User: The target is a tail protein from metagenomes, possibly just one domain of it.

Target sequence: MAIGLESRNCVDYATLAVSSTAVGLDSASPTLTAGHTVKRAIITVETDSVRFRMDGTDPTGSEGQLLYKDDVLDFTDANYESVLKAIKFIRVTTDAALKIHYLD

Starting minibinder: SIEEELEELQRLAARGAEVARRGEREATTLLKSANFSAIAQQFERVGELAAKGLEEEDPEAAARHYRDRIEHLEGNTREAMQ

Predicted structure:
Amino acid sequence: MAIGLESRNCVDYATLAVSSTAVGLDSASPTLTAGHTVKRAIITVETDSVRFRMDGTDPTGSEGQLLYKDDVLDFTDANYESVLKAIKFIRVTTDAALKIHYLD
Amino acid sequence: SIEEELEELQRLAARGAEVARRGEREATTLLKSANFSAIAQQFERVGELAAKGLEEEDPEAAARHYRDRIEHLEGNTREAMQ
Repeated sequence: MAIGLESRNCVDYATLAVSSTAVGLDSASPTLTAGHTVKRAIITVETDSVRFRMDGTDPTGSEGQLLYKDDVLDFTDANYESVLKAIKFIRVTTDAALKIHYLD
Repeated sequence: SIEEELEELQRLAARGAEVARRGEREATTLLKSANFSAIAQQFERVGELAAKGLEEEDPEAAARHYRDRIEHLEGNTREAMQ
């Protein structure tokens, strides 16, 4: 495997608005819904804090793992596609956004 | 001192990251592994912030924020281990 070659092919980019209702990545990215293979996702939080859960239960403003503005989640394992389909985000205080790069 | 507090926060974050990375390696499901990885990344982030905490506009407020982040992450780790 060439170091960095496969992880540097961005196959999709999405912006996900995060507000008072929990939302998943598939609502913002046709790549996950179109059956593309995604090996890595890099998620950057913008504007304000969010909470997330990846166990299939919706997060709330008080339940879930907290991410702050400018935090980054990097899901680097090719086996995490099911996690990426299950993860959901919700705002904590004011609306936020996620910028997501999907790599193969 | 604020310097000593920031150094303590760095040590706590590093220890938290170590525990979470161990949970990641020992996890029996992909979901648990991903959860611990996310926790570890956030401990590592707050450790980096604490290392530069004296450069903040208000270091005492920053330290309180970093301590709150660490406490939440420690709670996330305990929940993930259940």

Model: Every structure here, and every gain, loss or tie, is a computational estimate rather than a measurement.

User: The first step swaps S37D, A38L and D68E on the binder. What happens?

Model: They bring a large predicted gain, and this becomes the working design. On the binder's second helix, A38 touches only target F52, whereas L38 also reaches M54, L73 and F75. D37 adds a hydrogen bond to target Y80, and E68, on the third helix, just grazes target Y68. Leucine filling a hydrophobic patch is a plausible cause, though no swap is tested alone.

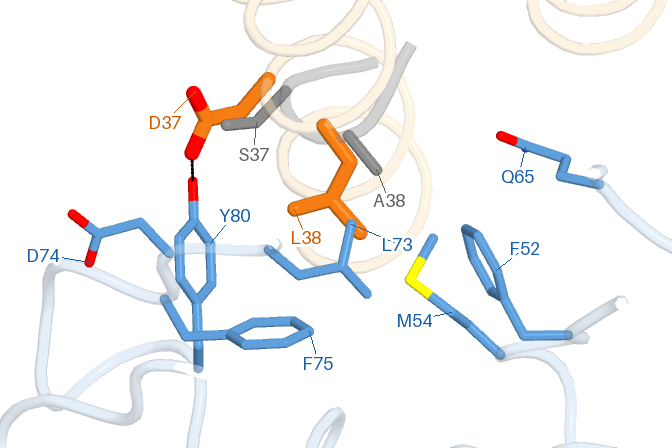
A38L and S37D near target F52, M54, L73, F75 and Y80, with old side chains gray, new ones orange and target residues blue. The close-ups each come from a single predicted structure, whose polar contacts are dashed; a bond that most other predictions lack is treated as absent in the text.

User: What about L30F, Q42E and R45Q, all on the second helix?

Model: That variant is far inferior by the score, and has no reliable placement on the target. In the working design, L30 rests against target N79, Y80 and V83, Q42 lies on L67 and hydrogen-bonds to the V72 backbone, and R45 skims D70 and D71. Removing a positive charge and adding a negative one near those aspartates may be unfavorable.

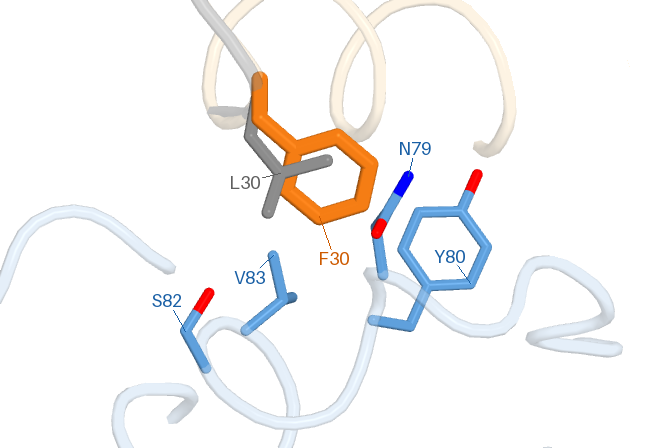
L30F beside target N79, Y80, S82 and V83.

User: And N35L with Q42K?

Model: A large predicted loss, with the binding mode left uncertain. N35 normally touches target M54 and hydrogen-bonds to Q65, a bond leucine's side chain cannot make. Lysine may also be a poor substitute for the Q42 amide at the target's V72 backbone.

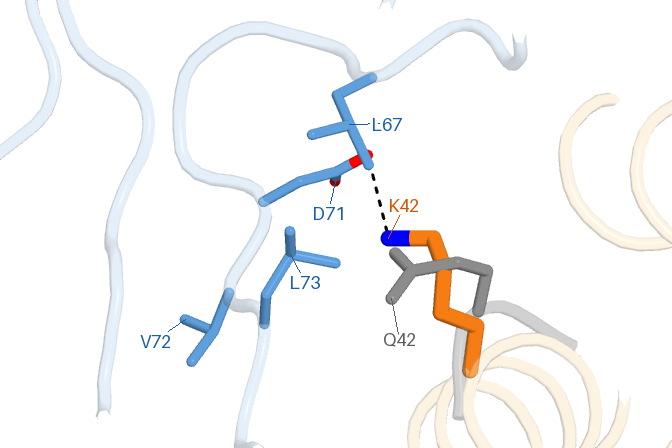
Q42K with target L67, D71, V72 and L73.

User: How do S33I, Q41K and E48F fare?

Model: By the score, they are much inferior. K41 keeps glutamine's hydrogen bond to the target's D74 backbone and adds one to T76, while position 33 still only brushes Y80 and 48 stays out of contact. Binder R45 and E68 also gain hydrogen bonds, but A34 loses target V83, L38 loses F52 and Q42 loses L67. The extra bonds apparently cannot make up for that nonpolar packing.

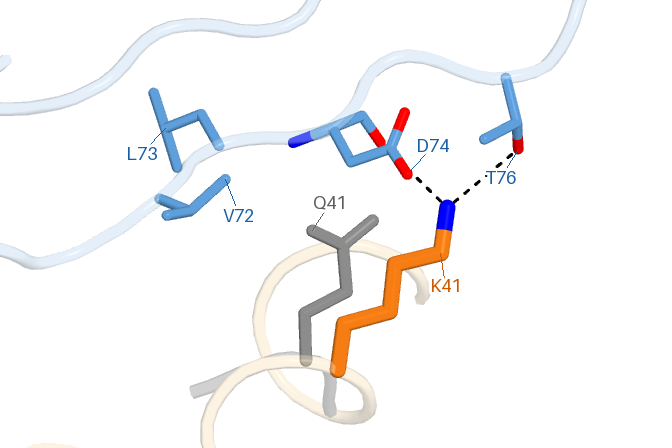
Q41K with target V72, L73, D74 and T76.

User: What do L30E and D37G do?

Model: They give a predicted loss. E30 retains leucine's neighbors and adds hydrogen bonds to target S82 and the Y80 backbone, but G37 gives up the bond to Y80. Placing a charge against target V83 could be costly, as could a flexible glycine within the helix.

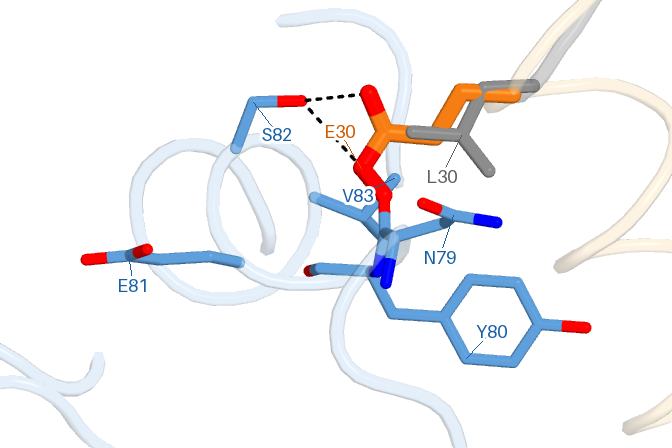
L30E among target N79, Y80, S82 and V83.

User: Suppose the swaps are A34V, R45P and R69D.

Model: The predicted loss is large, and no dependable pose emerges. A34 ordinarily nestles against target Y80 and V83. R69, on the third helix, lies against target Y68 and forms a salt bridge with D71, which aspartate would be expected to repel. Proline at 45 may also disrupt the second helix.

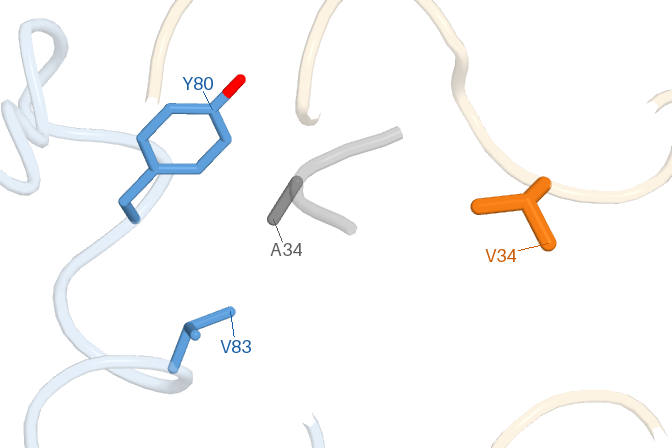
A34V near target Y80 and V83, with the variant laid onto the earlier design's pose.

User: How does L38Y with R69P compare?

Model: It is far inferior by the score, without a trustworthy docked structure. Tyrosine may be too bulky or polar for leucine's spot among target F52, M54, L73 and F75. Proline cannot form the R69 salt bridge and tends to break helices, so either swap could be responsible.

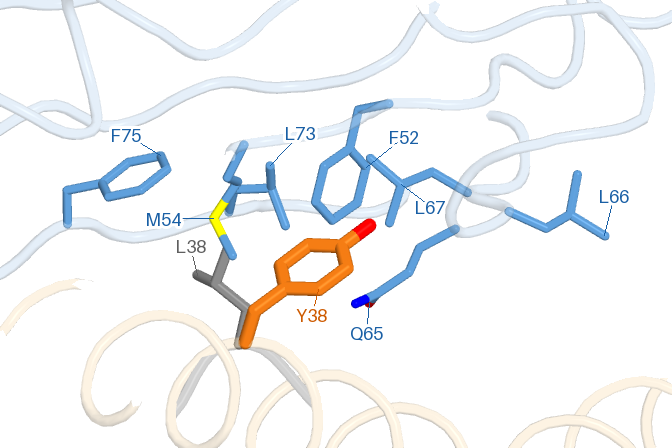
L38Y near target F52, M54, L73 and F75, with the variant superimposed on the earlier design's pose.

User: Now take A34V, Q42E and H65N.

Model: Together they produce a large predicted loss and an unresolved pose. Glutamate matches the shape of Q42 but lacks the amide hydrogens to donate to the target's V72 backbone. The variant also shortens H65, which rests on target Y68, and introduces valine, a weaker helix former than alanine. Their effects cannot be separated.

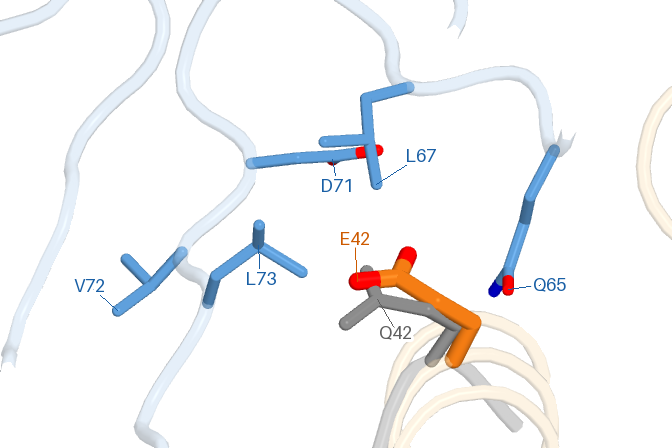
Q42E near target L67, D71 and V72.

User: What comes of L30D, D37S and H65D?

Model: The result is much inferior by the score. D30 holds only target N79, losing Y80 and V83. S37 has no lasting contact, and D65 hardly reaches target Y68. Binder Q42 also loses its backbone hydrogen bond, and binder H72 leaves target L66. Short polar side chains seem unable to cover the surfaces that leucine and histidine do.

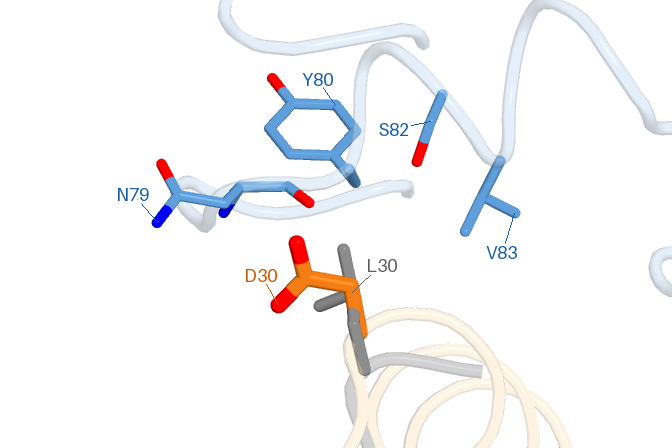
L30D with target N79, Y80, S82 and V83.

User: And D37Q with I39Q?

Model: The prediction is about level, so the working design stays. Q37 trades the bond to target Y80 for bonds to T76, including its backbone, while binder S33 takes up Y80. Position 39 only grazes target Q65 either way. L30 loses target V83 and Q42 loses L67, so the changes may roughly cancel.

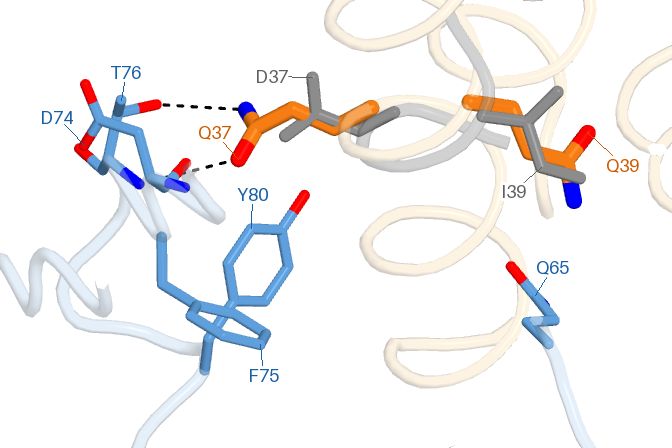
D37Q and I39Q with target Q65, T76 and Y80.

User: What happens with L30F, E48L and R69L?

Model: A large loss is predicted, and the binder's position becomes unclear. E48 has no regular target partner to lose. Leucine at 69, however, cannot pair with target D71, and a rigid phenyl ring at 30 may fit poorly against target Y80 and V83.

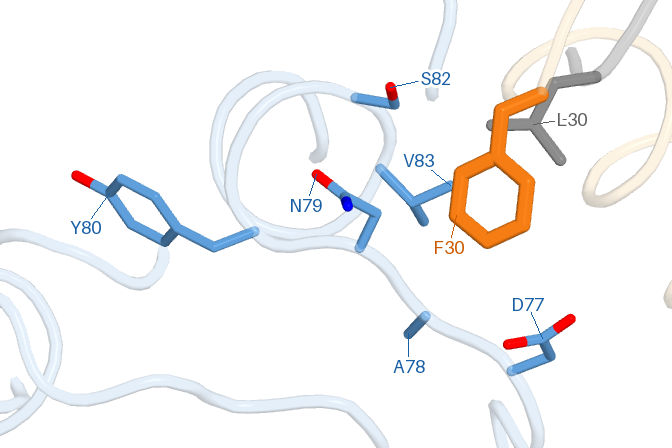
L30F near target N79, Y80 and V83.

User: How about A34M, Q42D and R69Q?

Model: This combination is far inferior by the score and yields no convincing complex. Aspartate is shorter than Q42 and cannot donate its hydrogen bond to the target's V72 backbone. Glutamine at 69 stays polar but lacks the charge for target D71. Methionine's effect beside target Y80 and V83 is hidden among these changes.

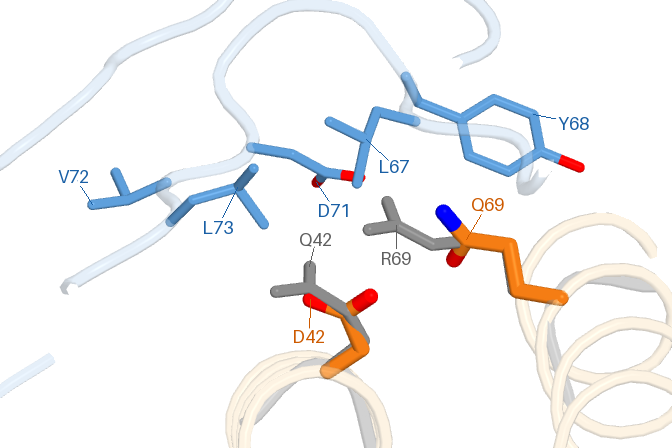
Q42D and R69Q near target L67, Y68, D71 and V72, with the variant laid onto the earlier design's pose.

User: What do L31R, A34E and D37S give?

Model: Essentially a predicted tie, and they are not carried forward. R31 keeps target M54, drops D55 and hydrogen-bonds to the M54 and S82 backbones. E34 keeps V83, leaves Y80, touches D77 and bonds to the T76 and D77 backbones. S37 merely brushes T76, and binder L30 shifts from Y80 to D77. This region seems able to accept longer, charged residues when they find backbone partners.

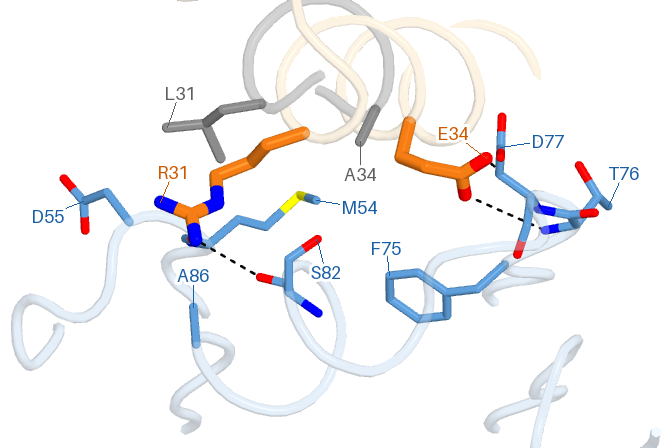
A34E and L31R with target M54, D55, T76, D77 and S82.

User: And Q41Y with Q42I?

Model: They cause a large predicted loss, leaving no credible pose. The two glutamines hydrogen-bond to the backbone of a target strand, Q41 at D74 and Q42 at V72. Isoleucine's side chain cannot do that, and tyrosine probably holds its hydroxyl in the wrong place.

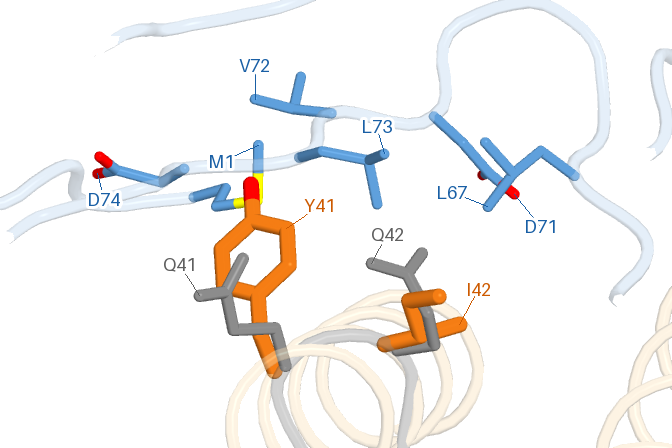
Q41Y and Q42I near target L67, V72, L73 and D74, with the variant overlaid on the earlier design's pose.

User: What about E24Q and E48I?

Model: This variant is superior by the score and becomes the working design. Position 24, on the first helix, barely reaches target Y80 before or after, and 48 still has no steady contact. Binder R45 now settles against target D71, with which it forms a salt bridge. Removing two negative charges might help near an acidic surface, but the swapped residues' own contacts do not explain the gain.

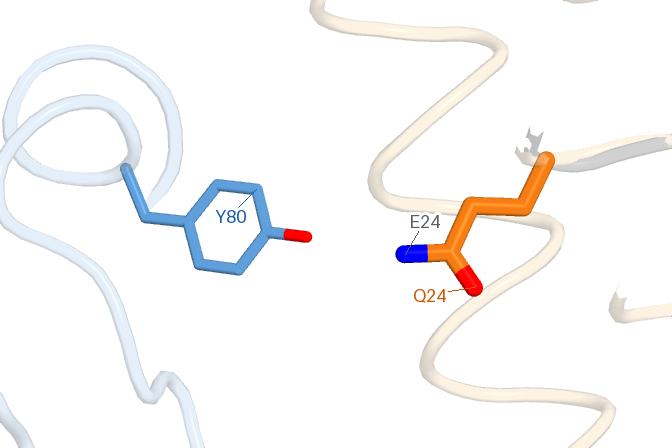
E24Q beside target Y80.

User: How do R69L and H72I fare on the third helix?

Model: The prediction shows a large loss and no settled binding mode. In the working design, H72 touches target L66, while R69 engages Y68 and D71. Both replacements could offer nonpolar contact, but neither can supply the salt bridge, which may be the greater cost.

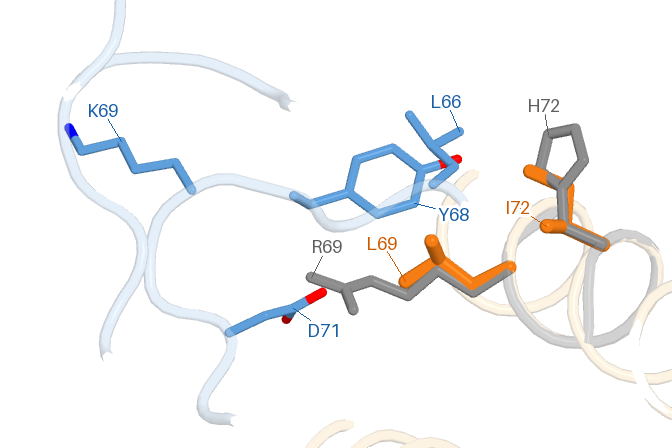
R69L and H72I near target L66, Y68 and D71, with the variant laid onto the earlier design's pose.

User: And R45N with R69V?

Model: That pair is far inferior by the score, with no reliable pose. Both arginines form salt bridges to target D71, and these shorter, neutral replacements can form neither, which probably removes an important anchor.

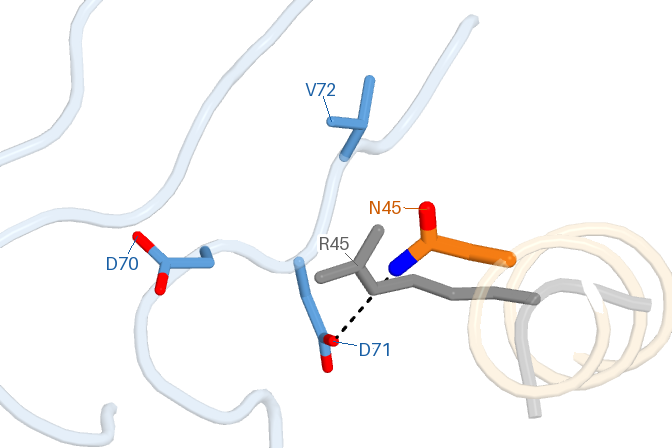
R45N near target D70, D71 and V72, with the variant superimposed on the earlier design's pose.

User: Which design is best overall, and what does this target want?

Model: The best carries E24Q, S37D, A38L, E48I and D68E. It is far superior to the start by the score, and its interface is predicted with confidence.

Final sequence: SIEEELEELQRLAARGAEVARRGQREATTLLKSANFDLIAQQFERVGILAAKGLEEEDPEAAARHYRERIEHLEGNTREAMQ

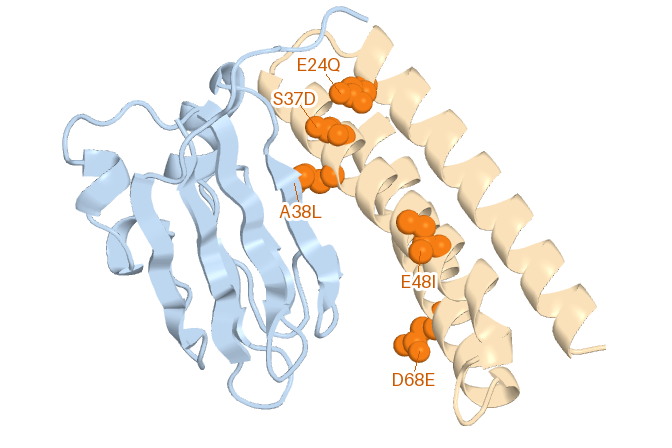
The final complex, with the target pale blue, the binder pale orange and side chains that differ from the start as orange spheres.

The predictions favor leucine at binder position 38, against target F52, M54, L73 and F75, and at 30, against N79, Y80 and V83. They favor amides at 35, 41 and 42, hydrogen-bonding to target Q65 and the D74 and V72 backbones. They also favor arginines at 45 and 69 for target D71, with histidines at 65 and 72 resting on target Y68 and L66. Binder positions 31, 34, 37 and 39 look more adaptable, particularly where new polar partners are in reach.

Every variant that replaces binder L30, Q42, R45 or R69 shows a predicted loss, although each includes other swaps. The predictions therefore argue for leaving those residues alone, and against putting proline or glycine in the contacting helices or adding hydrogen bonds at the expense of the central nonpolar packing.